The target is a DUF3768 domain-containing protein from Pseudomonadota.

Target sequence: MGFDDEVDAARRRLEAALAVKDEPFDDLAALQALLPRIQAKIQSRRLTFQLGGDDDETSIEIVHVERDEALGFIFADDGEYVFESNHEEFFDDFVDEDADSFTLRLYETLRSDLPKYEVETKG

Starting nanobody, numbered sequentially along the chain: QVQLVESGGGLVQAGGSLRLSCAASGFTFGVWRMEWYRQAPGKEREGVASIRKLGHGTRYADSVKGRFTISRDNAKNTVYLQMNSLKPEDTAVYYCNVIQMFTRSNKGSYWGQGTQVTVSA

Computed backbone of the complex, before any changes:
Amino acid sequence: MGFDDEVDAARRRLEAALAVKDEPFDDLAALQALLPRIQAKIQSRRLTFQLGGDDDETSIEIVHVERDEALGFIFADDGEYVFESNHEEFFDDFVDEDADSFTLRLYETLRSDLPKYEVETKG
Amino acid sequence: QVQLVESGGGLVQAGGSLRLSCAASGFTFGVWRMEWYRQAPGKEREGVASIRKLGHGTRYADSVKGRFTISRDNAKNTVYLQMNSLKPEDTAVYYCNVIQMFTRSNKGSYWGQGTQVTVSA
């Protein structure tokens, strides 16, 4: 196999790798895949996780059942998962590129801080 | 009380640039996004650009894509609209709007007073 044939083969491999990199991140598909991971990790009577599309954007709404309040929303944005809190005094906003790490952080945040939210906000 | 103050409007020649600012105050914390709208005389108000509180989810009207950039400064609670390659058709009053998402189905909406942008041929 000649030098030029080896260069051509390497070029084709590089072109194939670059083509895969050009695929756009699908925010909806990312959230559709994330939802069952969250539901499996965080099994609770206190919370529901509701995937939905509103005006401009798909999100997972985290609802506290008894309070009928959104604790926050999960968005996907170009390779990142974003948790935006409605109660930043209890739950911090955070961002992660990895679905498993994001799910673990959400689990730990809710497990740790939900009791404080329930005690300190209920009248 | 949520208050929004726009600034940075003015008169500019076609092809020029302007940077609008929307300074927000009176927010409690929560989930929200900021949007720019514009209204030309005799026309309905139209959406221009949108951004969420952490800088994610930017969106643009087709008529301004590639020319306008929305951004925010977390420390100043301020959203910017950088307008480049301005055209006479961009002449309008530009408004800042904040949308708070209390739940998916329960939202608050707040508007600024507007700032005039005039692009001369």

All structures and binding effects described here are computed, not measured.

## Round 1

The binder's CDR2 takes R to L at position 52 and L to Y at position 54. R52 forms salt bridges with target E57 and E84 and rests on F75; L54 lies against target E84 and D93. All told, the variant is predicted to bind much more weakly. It has no reliable pose, plausibly because leucine cannot pair with those acids.

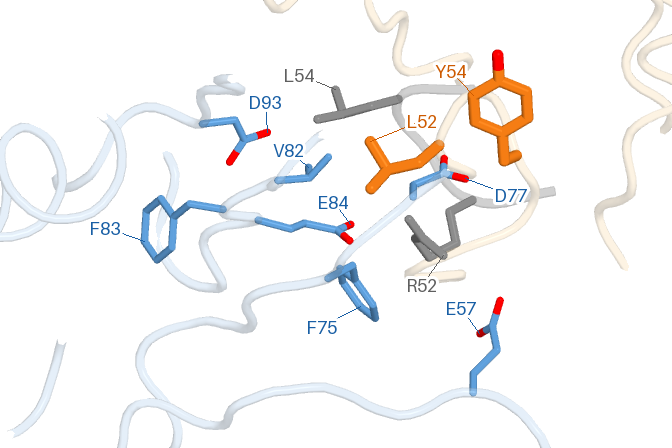
R to L at position 52 and L to Y at position 54 near target E57, F75, E84 and D93, with old side chains gray, new ones orange and target residues blue. These views use one predicted model apiece and draw its polar contacts as dashes; the text follows the consensus of the predictions, so the two can differ.

## Round 2

The edits are L to N at position 54 and, in CDR3, R to Q at position 104. L54 contacts target E84 and D93, while R104 pairs with target E61 and hydrogen-bonds to Q50 and S59. Relative to the baseline, predicted binding deteriorates sharply. No dependable complex emerges, so either edit could be responsible.

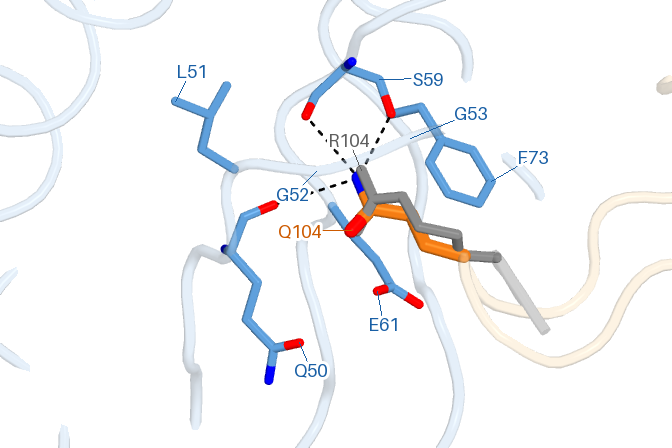
R to Q at position 104, with target Q50, S59 and E61.

## Round 3

This round combines K to R at position 53 with F to D at position 102. K53 bridges target E88 and D93, and the F102 backbone hydrogen-bonds to target N86. The pair seems to hurt modelled binding badly, and the pose is uncertain. Arginine may fit differently despite its matching charge, or the acidic target may repel aspartate.

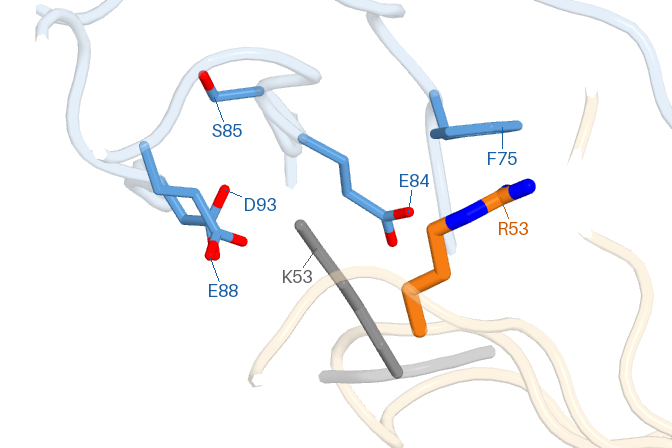
K to R at position 53, laid onto the earlier pose, with target E84, E88 and D93.

## Round 4

R to Y at position 52 accompanies M to N at position 101. R52 pairs with target E57 and E84; M101 rests on target F73 and bonds to N86 through its backbone. In prediction, the variant binds far less strongly than the baseline. No trustworthy pose results, perhaps reflecting the loss of both a charge and a hydrophobic contact.

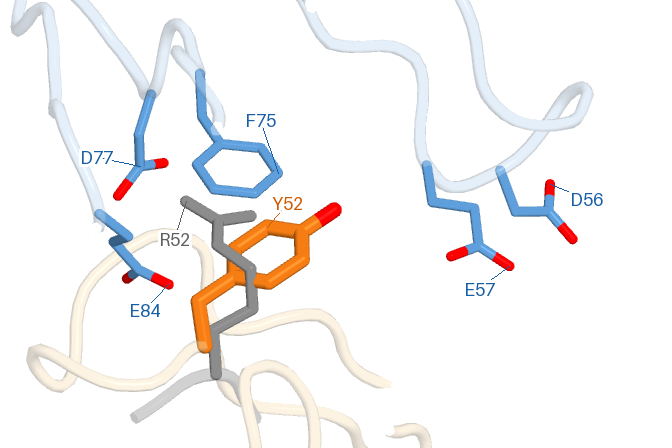
R to Y at position 52, with target E57, F75 and E84.

## Round 5

CDR3 takes T to R at position 103 and R to H at position 104. T103 contacts only target A70, whereas R104 engages target Q50, G52, S59 and E61. Placed in the baseline, the pair appears favorable to predicted binding, and both edits are carried forward.

R103 forms salt bridges with target E61 and D68 and lies along V63, E69 and A70. H104 hydrogen-bonds to target S59 and E61 and fits against G52, G53 and F73. Shifting the arginine probably lets it serve more acids while histidine preserves local hydrogen bonding, outweighing the lost bond from binder F102 to target N86.

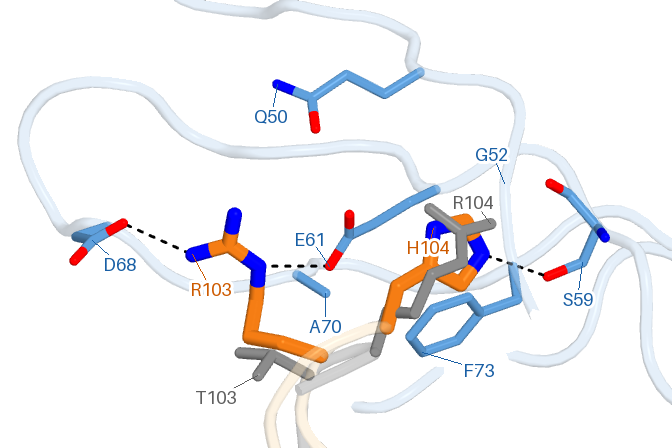
T to R at position 103 and R to H at position 104, with target S59, E61, D68 and F73.

## Round 6

The edits are R to K at position 52 and F to H at position 102. R52 now contacts target F75 and bridges E84, while F102 only grazes target A70, F73 and N86. Against the target, the pair makes for a much worse predicted binder, with no credible pose. Charge alone may not replace arginine's flat, hydrogen-bonding tip.

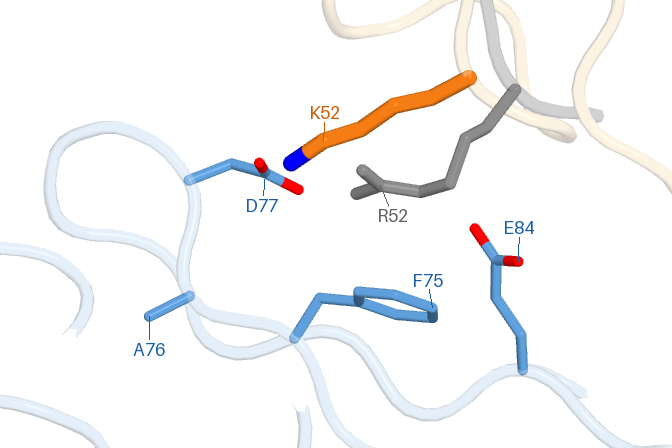
R to K at position 52, laid onto the earlier pose, with target F75 and E84.

## Round 7

G to D at position 30, in CDR1, joins L to I at position 54. G30 skims target S85, N86 and E88, and L54 meets target E84 and D93. Overall, the variant is expected to bind far more weakly. Its placement is unresolved; aspartate could repel target E88, or isoleucine's earlier branching could fit poorly.

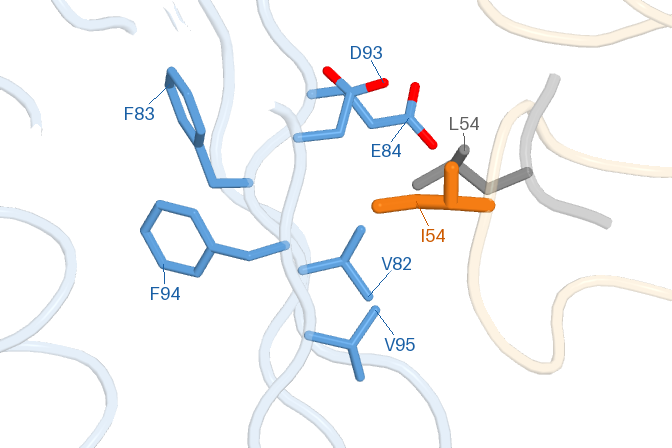
L to I at position 54, with target V82, E84 and D93.

## Round 8

This round pairs V to I at position 31 with L to F at position 54. V31 sits among target F73, F75, E84, S85 and N86; L54 borders target E84 and D93. Modelled binding falls far below the baseline, without a reliable pose. Position 54 has now featured in repeated losses, suggesting a preference for leucine's shape.

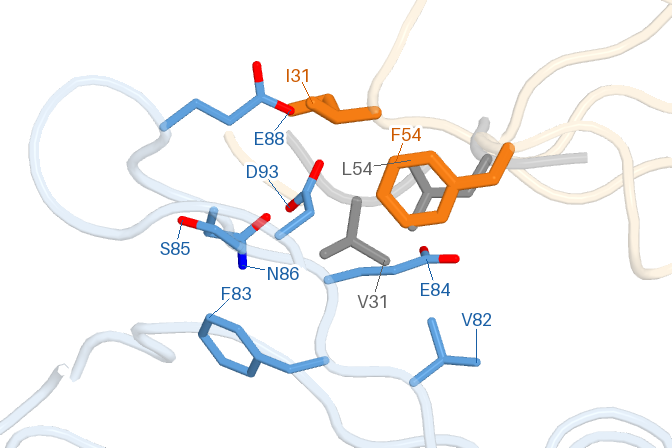
V to I at position 31 and L to F at position 54, laid onto the earlier pose, with target E84, N86 and D93.

## Round 9

R to K at position 52 returns, with F to T at position 102. R52 engages target F75 and E84, while F102 is peripheral. The combination seems very harmful to predicted binding and yields no dependable pose. Lysine is the common factor with round 6, although both rounds also replace F102.

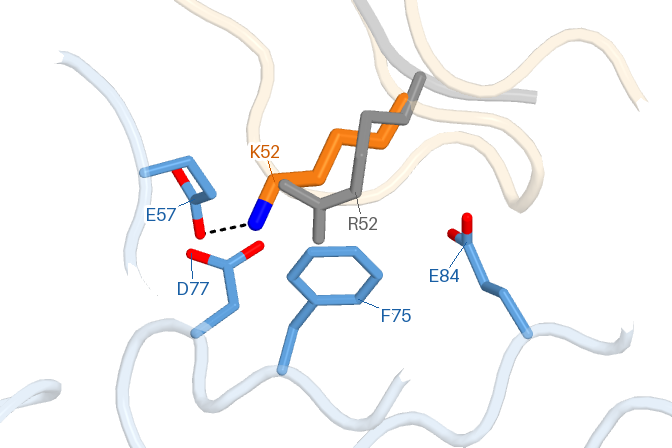
R to K at position 52, with target E57, F75 and E84.

## Round 10

The edits are F to Y at position 29 and F to M at position 102. F29 leans on target E88, and F102 brushes target A70, F73 and N86. The variant is predicted to bind about as strongly as the baseline, which is retained.

Both new residues reproduce the old contacts, suggesting some tolerance here. Elsewhere, binder R103 gains a hydrogen bond to the target D68 backbone, and binder R59 stops resting on target D56.

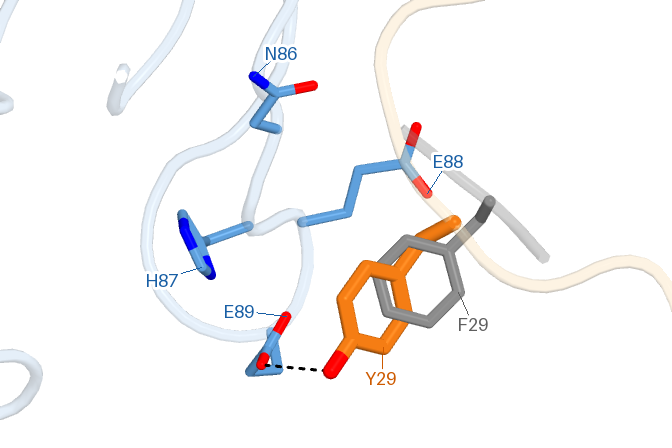
F to Y at position 29, with target H87 and E88.

## Round 11

V to N at position 31 comes with M to L at position 101. Both original residues contact target F73 and bond to N86 through their backbones. In the baseline, these edits appear highly unfavorable to computed binding. No pose is well supported; added polarity or branching may be unwelcome beside the target's aromatic rings.

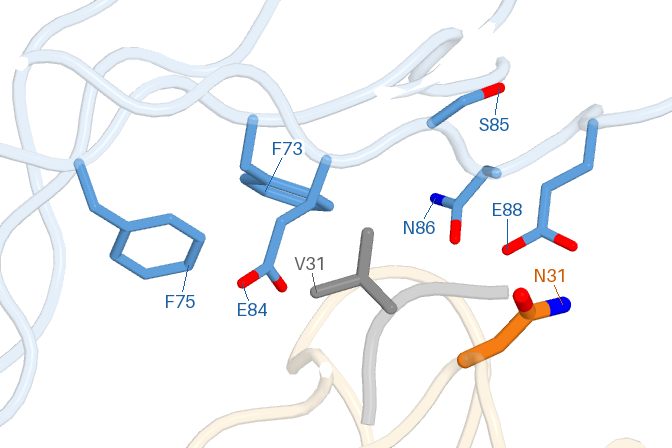
V to N at position 31, laid onto the earlier pose, with target F73, F75 and N86.

## Round 12

This round combines F to R at position 29 with R to Q at position 52. F29 touches target E88, while R52 engages target F75 and E84. The pair makes for a far poorer predicted binder, with an uncertain pose. Glutamine cannot form the salt bridge, a likely but unisolated cause.

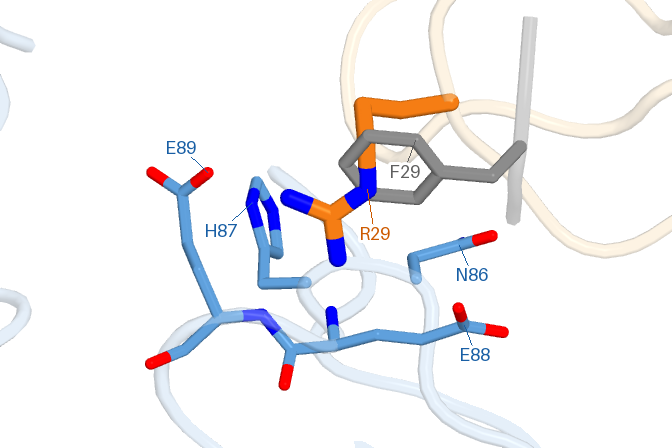
F to R at position 29, laid onto the earlier pose, with target H87 and E88.

## Round 13

CDR1 takes F to R at position 29 and V to L at position 31. F29 contacts target E88, and V31 nestles against target F73, F75 and E84 through N86. All told, the variant is predicted to bind more strongly and becomes the baseline.

R29 bridges target E69 and touches H87. L31 makes no lasting contact, but binder W32 now reaches target E57 and F75, and binder K53 rests on target E88. The loop apparently rearranges, so the gain may come from either edit or both.

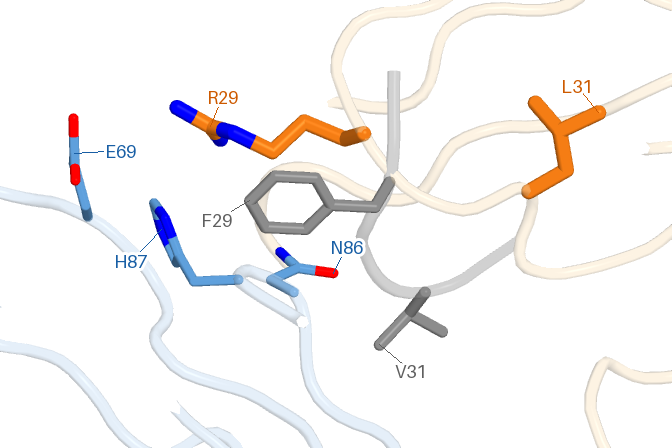
F to R at position 29 and V to L at position 31, with the old binder laid onto the new pose beside target E69, N86 and H87.

## Round 14

The edits are R to T at position 103 and H to W at position 104. R103 bridges target E61 and D68; H104 lies on target G52, G53 and F73 and hydrogen-bonds to S59 and E61. Relative to the baseline, predicted binding worsens greatly.

W104 spreads onto target E57 and F75, and new backbone bonds form elsewhere, but T103 scarcely reaches the target. The extra contact apparently cannot offset the missing salt bridges, though tryptophan may itself contribute to the loss.

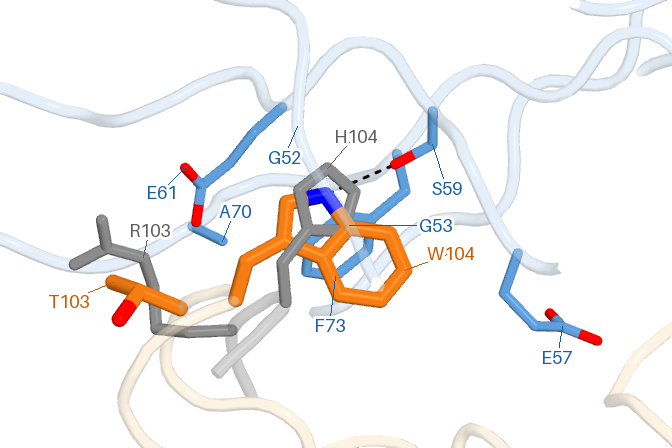
R to T at position 103 and H to W at position 104, with target S59, E61, A70 and F73.

## Round 15

G to T at position 30 accompanies S to N at position 109, in CDR3. G30 grazes target E88, and S109 makes no persistent contact. The pair seems to help predicted binding and is kept.

T30 only skims target S85 through E88, N109 stays clear, and binder R29, W32 and K53 shed some contact. The contacts do not explain the gain.

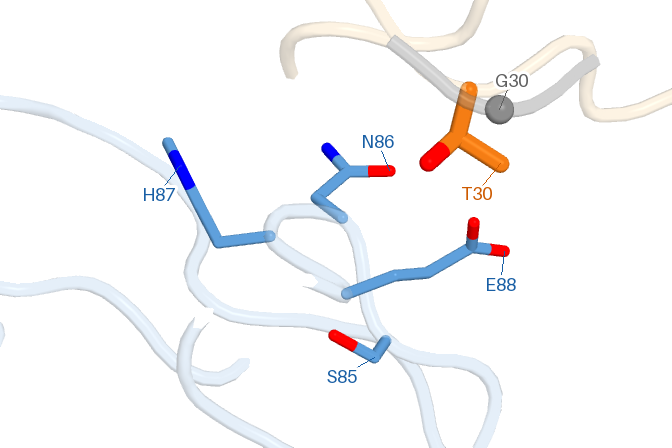
G to T at position 30, with target S85, N86, H87 and E88.

## The resulting design

The best design carries the edits from rounds 5, 13 and 15. It has a confidently modelled interface and is predicted to bind far better than the start.

Final sequence: QVQLVESGGGLVQAGGSLRLSCAASGFTRTLWRMEWYRQAPGKEREGVASIRKLGHGTRYADSVKGRFTISRDNAKNTVYLQMNSLKPEDTAVYYCNVIQMFRHSNKGNYWGQGTQVTVSA

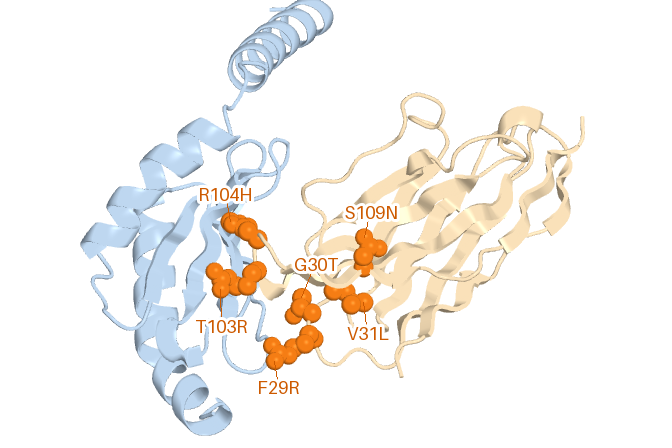
The final complex, with the target pale blue, the binder pale orange and side chains that differ from the start as orange spheres.

## What the predictions favor

The predictions favor positive side chains spread across this acidic surface. Binder R52 pairs with target E57, D77 and E84, K53 with E88 and D93, and R103 with E61 and D68. Binder R29, R33, R59 and K107 add salt bridges to target E69, E57, D56 and D54.

Between these charges, the models favor hydrophobic cover from binder W32 on target F75 and M101 on F73, leucine at position 54, and a compact hydrogen-bonding histidine at 104. Binder Y29 and M102 together appear neutral.

Replacing binder R52, K53, L54 or M101, even conservatively, is best avoided, as is removing R103 or adding aspartate at 30 or 102. Each accompanies a large predicted loss, though always alongside a second edit.